# Tuning a nanobody against profilin-1

The target was profilin-1 from Caenorhabditis elegans, an actin-binding protein.

Target sequence: MSGWNAYIDTMTAAAPSIKRCAIVGAADGSVWARTEADNVFKASEEELKTFVALFNDVTQVPAKGADIEGVHYVVPRTEESLIFGKKENTGFFAVKTKSAVLIAVYEGPNEVAAQVRKAVESMQTYLNNAGY

Starting nanobody: EVQLVESGGGLVQPGGSLTLSCAASGFTFDDYALAWYRQAPGKKRELVAGISSGGDTVYMDSVKGRFTISRDNAKNSVYLQMNSLRAEDTAVYYCAAPSPEGWGFDYWGQGTLVTVSS

Predicted starting complex, target first:
């Protein structure tokens, strides 16, 4: 158990369309917390290491897409600290803080994407202000 | 003004092929990902295929190997080559693009109907 699990609960409560999420170390992709049990976030250590490295140059990500939980997503848009991916009726938002990457995988139509983005960006801001 | 105009839909027998086209205008086409969505009667709209500005692609599992998305930046066009069509591919197909202010595929055309029946 870590205090990081409370942040997982906060994000999933703020945006119910989030089905799985994780907080991982920005340097190495190590899992600090994730959704567990019936909604286990199932990314390997190798995949997470590759994934967090995308933030080293987000401008290259739309050309190659992103993989998470063994699923390939097209990346229509990035910002310096944010990657957005889409596949079928699912998508993800990932945001970087000083020390971490927050990953939220959601299901639903495009209308819920804004709610998910807001939830992860609010947590991004909170963690940055707390020094993480 | 963003406009997306789909064409190429029609009636085809199972096992047949169609090519859908989408002409885009009103934005810097080269900078944007494009997608094809479809909506069957009584079903939710679903992403069929997407193509990034750099050419990376994604497909829904049921069409992978049968459908190919491509883009021609010189013609501001995106295409969906549909092979080995099945009855369950019957739907209205929409070309879609993200808006500069949004974080989804927010712009759609009017759609083109594909009917697969014997």
């Amino acid at each position: 158990m870590s205090g990081w699990n409370a942040y997982i609960d906060t994000m999933t409560a703020a945006a119910p369309s989030i089905k799985r999420c994780a907080i991982v170390g920005a340097a190495d992709g190590s899992v600090w917390a994730r959704t567990e049990a019936d909604n286990v976030f199932k990314a390997s250590e190798e995949e997470l290491k590759t994934f967090v490295a995308l933030f080293n140059d987000v401008t290259q990500v739309p050309a190659k897409g992103a993989d998470i939980e063994g699923v390939h997503y097209v990346v229509p848009r990035t910002e310096e600290s944010l990657i957005f991916g889409k596949k079928e009726n699912t998508g993800f938002f990932a945001v970087k803080t000083k020390s971490a990457v927050l990953i939220a995988v959601y299901e639903g139509p495009n209308e819920v994407a804004a709610q998910v983005r807001k939830a992860v960006e609010s947590m991004q801001t909170y963690l940055n202000n707390a020094g993480y | 003004e963003v406009q997306l105009v789909e064409s190429g839909g029609g009636l085809v027998q199972p096992g047949g092929s169609l090519t859908l086209s989408c002409a885009a205008s009103g934005f810097t086409f080269d900078d944007y990902a494009l997608a094809w969505y479809r909506q069957a009667p009584g079903k939710k709209r679903e992403l069929v295929a997407g193509i990034s500005s750099g050419g990376d692609t994604v497909y829904m599992d049921s069409v992978k190997g049968r459908f190919t998305i491509s883009r021609d930046n010189a013609k501001n066009s995106v295409y969906l080559q549909m092979n080995s069509l099945r009855a369950e591919d019957t739907a209205v197909y929409y070309c879609a693009a993200p808006s500069p202010e949004g974080w989804g595929f927010d712009y759609w055309g009017q759609g083109t109907l594909v009917t697969v029946s014997s």

The site spanned helices, strands and loops, including profilin's P62 to K64, H72 to R77, K86 to E88, F93, and the helical stretch from N110 to R117. Numbering runs sequentially along each chain, without an antibody scheme. All mutations were in the nanobody, whose binding loops are CDR1, CDR2 and CDR3.

Every structure and binding verdict here came from prediction, and none was measured. The starting nanobody, the current lead at the outset, could not be placed reliably on profilin.

## 1. G102D and F105L

G102D and F105L yielded a binder predicted to grip profilin just as poorly as the current lead. Neither version of CDR3 docked convincingly, leaving no contacts to compare, and both mutations were dropped.

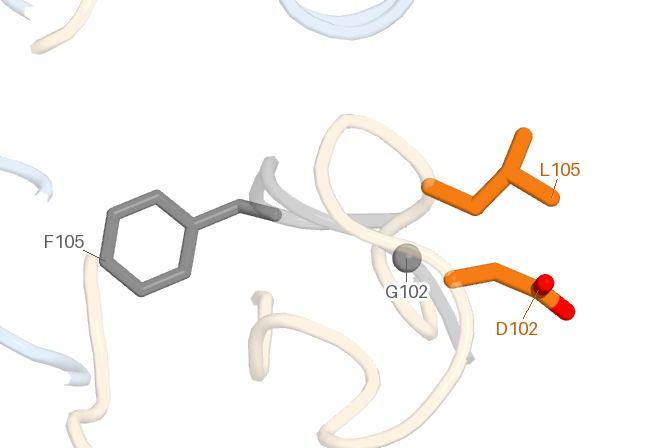
G102D and F105L, with the old binder overlaid on the new pose; old side chains are gray, new ones orange and target residues blue, though none is near enough to appear here. Only one of the repeated predictions is pictured each time, with dashes for its possible hydrogen bonds; the discussion ignores those that don't recur across predictions.

## 2. P100W and W103Y

The P100W, W103Y mutant looked likely, in the model, to bind as poorly as the current lead. CDR3 traded a rigid proline for a bulky ring and gained a smaller aromatic at 103, but still had no dependable placement. Despite the tie, this mutant became the current lead.

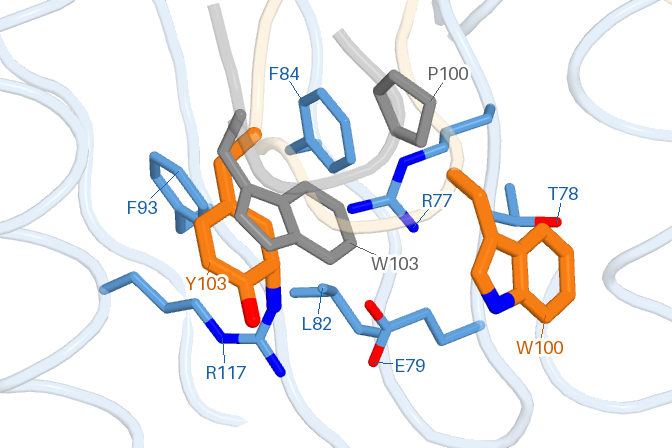
P100W and W103Y, with target residues including R77, F84, F93 and R117.

## 3. W100Y

The computed result for W100Y was equally poor binding. Exchanging one aromatic for another in CDR3 left the docking unresolved, so W100 stayed.

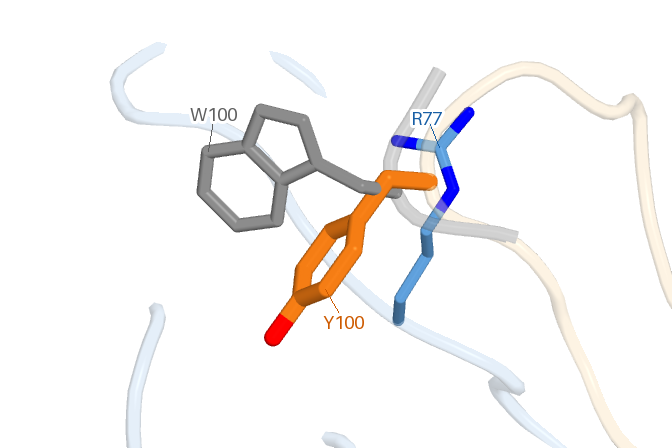
W100Y beside target R77.

## 4. S99R and W100P

With S99R and W100P made, the nanobody was predicted to bind better, and both were kept. A credible interface appeared, in which both CDR3 residues hydrogen-bonded to profilin's R77 through their backbones.

Arginine is a good donor to backbone carbonyls, and the restored proline may have helped orient them, though the two mutations' effects could not be separated.

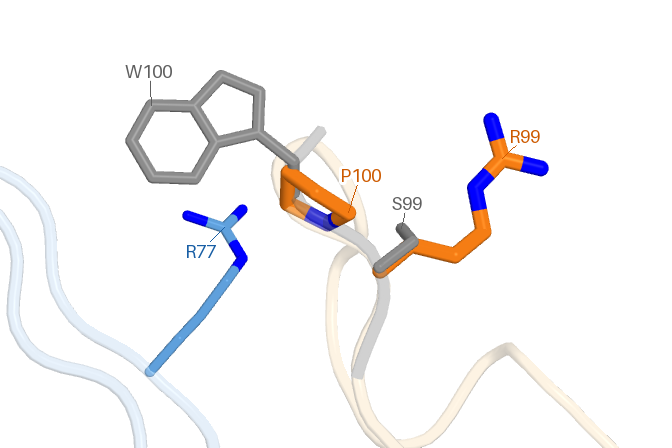
S99R and W100P beside target R77.

## 5. G50V, D56L and E101R

Carrying G50V, D56L and E101R, the binder was impaired in predicted binding, lost its defined placement and was discarded.

In the current lead, CDR2's D56 lay against target K64 and H72 and hydrogen-bonded to the histidine, which a leucine side chain cannot do. CDR3's E101 grazed target R77 and R117, where another arginine might be repelled. CDR2's G50 had no stable contact. Any of the three could have contributed.

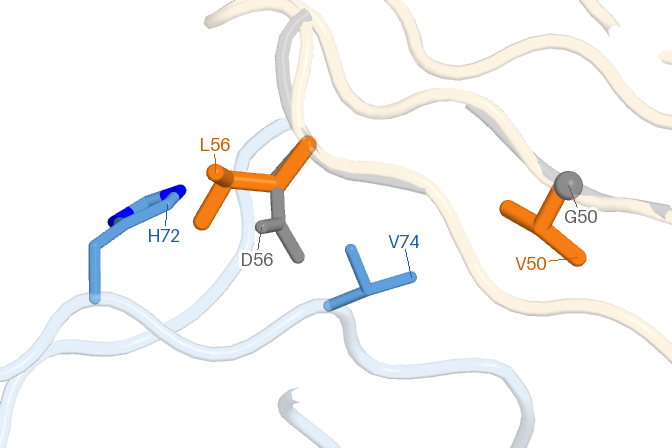
G50V and D56L near target H72 and V74, with the old binder overlaid on the new pose.

## 6. S53T, M60K and R99S

S53T, M60K and R99S gave a binder expected to grip about as firmly as the current lead, which stayed in place.

In CDR2, S53 had only brushed target P62 and A63, whereas T53 hydrogen-bonded to both backbones. In the framework, K60 kept methionine's contact with target E88 and added a salt bridge. Position 99 retained its backbone bond to target R77. The nanobody's L47 lost contact with target K86, perhaps offsetting the gains.

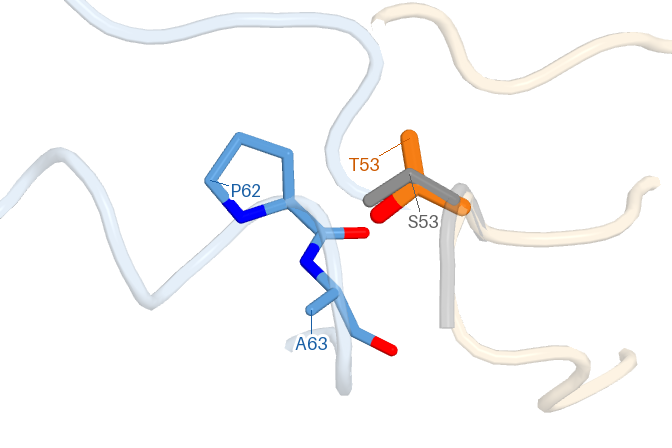
S53T beside target P62 and A63.

## 7. R99S, G102D and Y103T

The R99S, G102D, Y103T mutant was modelled as binding roughly as tightly as the current lead and was not adopted.

Positions 99 and 102 kept their bonds to target R77, as backbone interactions can when side chains change. Y103 had rested against target F93, A114 and R117. The smaller threonine lost A114, with no evident net cost in this combination.

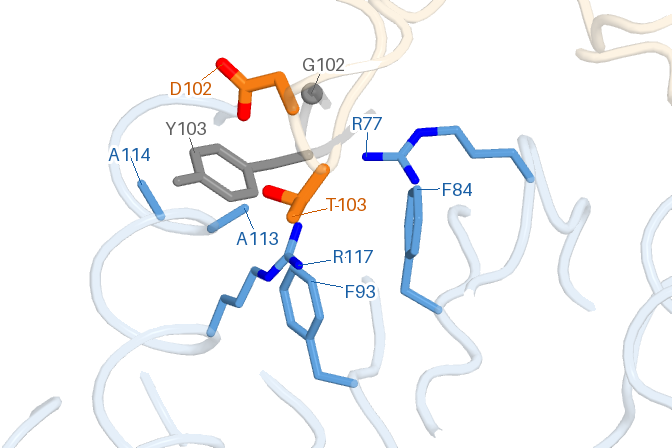
G102D and Y103T, with target residues including R77, F93, A114 and R117.

## 8. G50W, V58S and R99I

For G50W, V58S and R99I, the computation gave weaker binding and no trustworthy docking, so none was kept.

CDR2's V58 had nestled against target H72, Y73, V74 and K87, and serine would offer less nonpolar surface there. Tryptophan may not have fitted in place of G50, while branched isoleucine might have disturbed position 99's backbone bond to target R77.

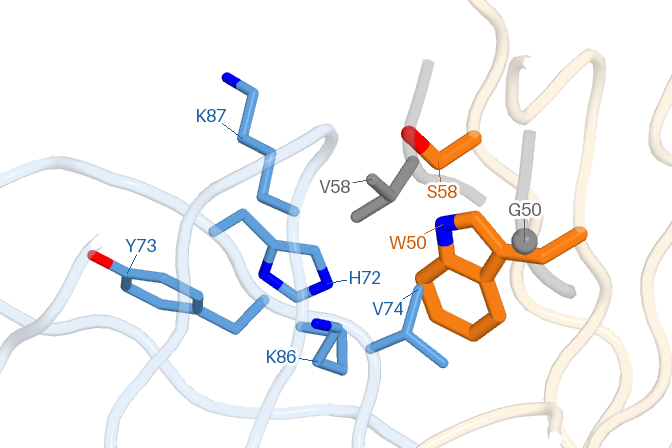
G50W and V58S near target H72, Y73, V74, K86 and K87.

## 9. R99E, P100G and E101S

Once R99E, P100G and E101S were made, the nanobody was expected to bind better, and it became the current lead.

Position 99 lost its backbone bond to target R77, G100 kept one, and S101 skimmed target R77 and R117 as glutamate had. The nanobody's G102 switched its backbone bond from target R77 to R117, and its Y103 gained contact with target A113. The loop seemed to have settled differently, with no single mutation clearly responsible.

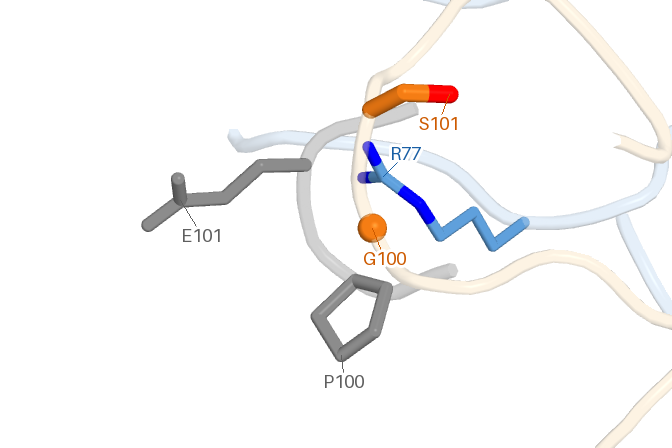
P100G and E101S beside target R77.

## 10. E99T, S101G and G102D

Carrying E99T, S101G and G102D, the binder was severely impaired in the prediction and was set aside.

It no longer docked reliably. E99 and S101 had made little or no contact, while G102's backbone had bonded to target R117. Moving a glycine from 102 to 101 may have changed the shapes CDR3 preferred.

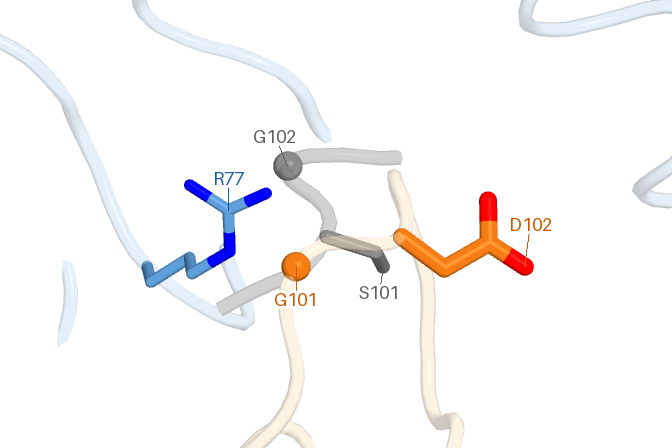
S101G and G102D near target R77, with the old binder overlaid on the new pose.

## 11. D56T and G102F

D56T and G102F yielded a binder whose predicted grip was probably less firm, and the current lead stood.

F102 kept the backbone bond to target R117 and spread across a patch including target L82, F84 and F93, while the nanobody's S53 gained bonds to target P62 and A63. However, T56 gave up the contact with target K64 and the bond to H72. The nanobody's D61 lost a salt bridge to target K87, and its Y103 left target A113 and A114. Those losses may have outweighed the new packing.

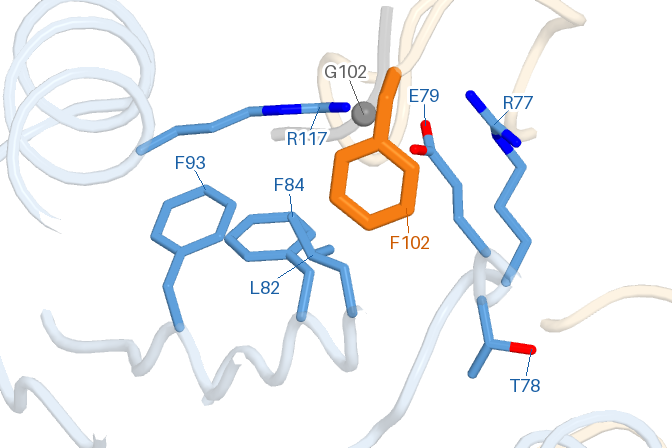
G102F among target residues including R77, L82, F84, F93 and R117.

## 12. G100P

Taken alone, G100P was predicted to bind slightly more tightly than the current lead, and it was carried forward.

Position 100 kept its backbone bond to target R77, and the nanobody's G102 regained its own. Proline restricts backbone motion, so it plausibly steadied the loop around that arginine.

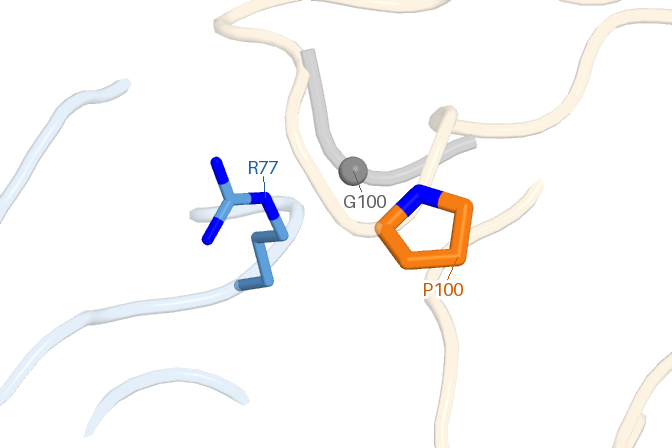
G100P beside target R77.

## 13. P98Y

The computed outcome for P98Y was far weaker binding, so proline stayed.

CDR3's P98 had sat against target P76, and the mutant had no convincing placement. Tyrosine may have been too large for that spot, or the loop may have needed proline's stiffness.

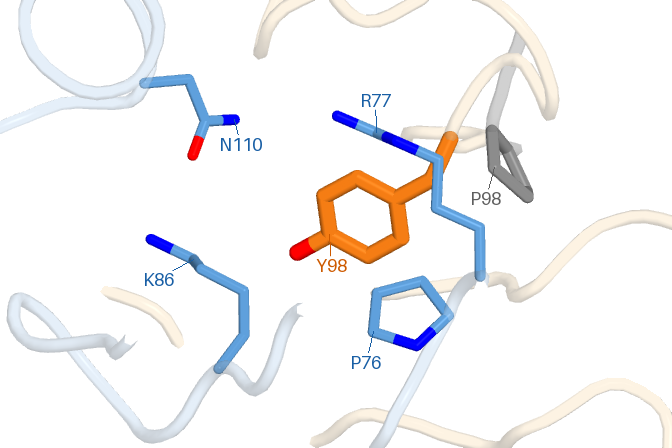
P98Y with target P76, R77, K86 and N110.

## 14. D31T and I51V

With D31T and I51V made, the nanobody was predicted to bind worse, and neither was retained.

CDR1's T31 brushed target P62, where D31 had no lasting contact, and CDR2's position 51 grazed target V74 either way. These faint contacts did not explain the decline, but shifts elsewhere might. The nanobody's A33 and L47 gained contacts, while its D56 lost the bond to target H72, its Y103 left target F93, and its F105 lost a backbone bond to target N110.

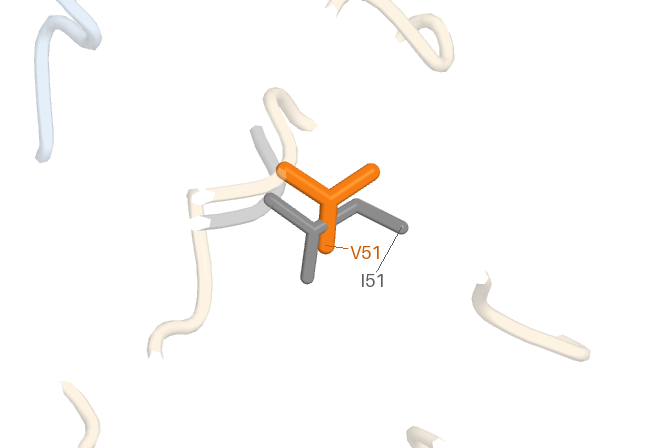
I51V, with no target residue near enough to show.

## 15. S52G and E99T

Carrying S52G and E99T, the binder was greatly improved in predicted binding and became the current lead.

CDR2's S52 had hydrogen-bonded to the backbones of target P62 and A63, whereas G52 only skimmed target P62 and V74. Position 99 had a backbone bond to target R77 before and after. The gains lay elsewhere: the nanobody's Y32 met target R77, its A33 formed a backbone-to-backbone bond with target P76, and its L47 reached target K87.

Removing serine's side chain may have let the whole face seat better, although threonine could share the credit.

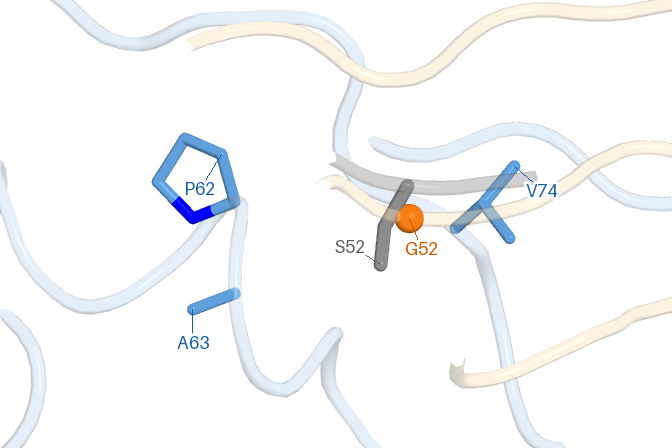
S52G near target P62, A63 and V74.

## 16. L34M and G55D

L34M and G55D produced a binder modelled to grip about as firmly as the current lead, and they were left behind.

CDR1's position 34 made no consistent contact either way, and CDR2's position 55 stayed at the fringe of target A63. Other changes seemed to balance out: the nanobody's Y59 and Y103 gained hydrogen bonds, while its S53 and G54 lost some.

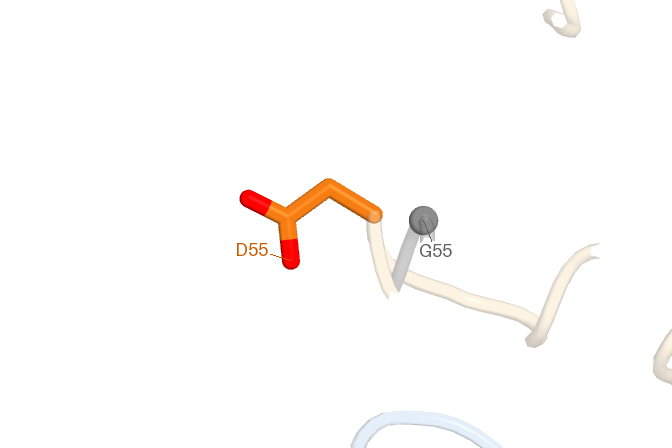
G55D, with no target residue near enough to show.

## 17. G52S, T99S and G102D

The G52S, T99S, G102D mutant was expected to bind far less tightly than the current lead and was rejected.

It had no reliable docking. G52 had lightly touched target P62 and V74, and restoring serine may have undone the improved seating. T99 and G102 had made backbone bonds to target R77. Serine and aspartate were tolerated there in mutant 7, so any harm from them presumably depended on context.

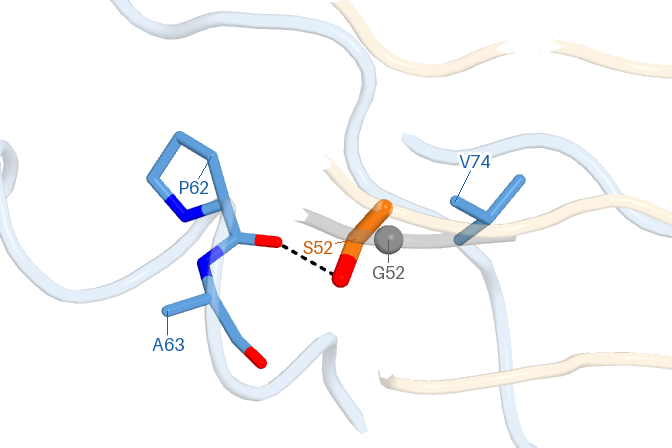
G52S near target P62, A63 and V74.

## What profilin-1 wants from a binder

The best design was mutant 15: EVQLVESGGGLVQPGGSLTLSCAASGFTFDDYALAWYRQAPGKKRELVAGIGSGGDTVYMDSVKGRFTISRDNAKNSVYLQMNSLRAEDTAVYYCAAPTPSGYGFDYWGQGTLVTVSS

It differed from the start by S52G, S99T, E101S and W103Y. Its predicted binding was far better, with moderate confidence in the interface.

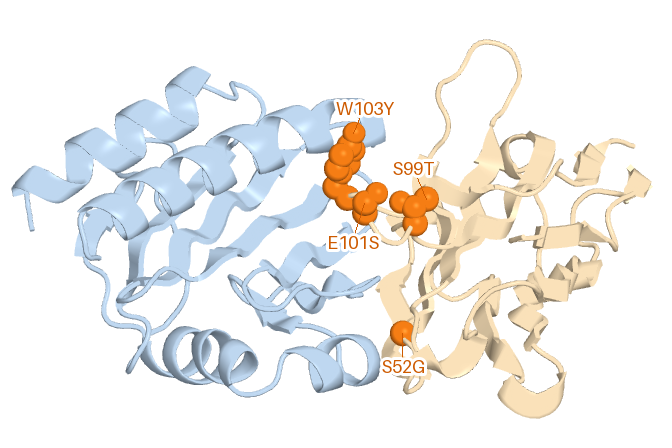
The final complex, with profilin pale blue, the nanobody pale orange and side chains that differ from the start as orange spheres.

The predictions favored a CDR3 that offered its backbone to target R77 at positions 99, 100 and 102. Shape seemed central: proline was strongly preferred over tyrosine at 98, against target P76, and slightly over glycine at 100. The nanobody's aromatic Y103 covered target F93, A113, A114 and R117, though threonine was tolerated in one combination, and its F105 lay on target V74, P76 and K86.

In CDR2, the favored design had a tiny G52, with S53 and G54 bonding to the target backbone at P62 and A63. Its acidic D56 met target K64 and H72, and its nonpolar V58 covered target H72 to V74. CDR1's Y32 and A33 engaged target R77 and P76, while the framework's nonpolar L47 and M60 rested along target K86 to E88.

The predictions argued against tyrosine at nanobody position 98 and, less certainly because the mutations came in groups, against enlarging G50 or replacing D56, V58 or G102. Extra contacts alone did not ensure better predicted binding, and the largest gain came with a side chain removed.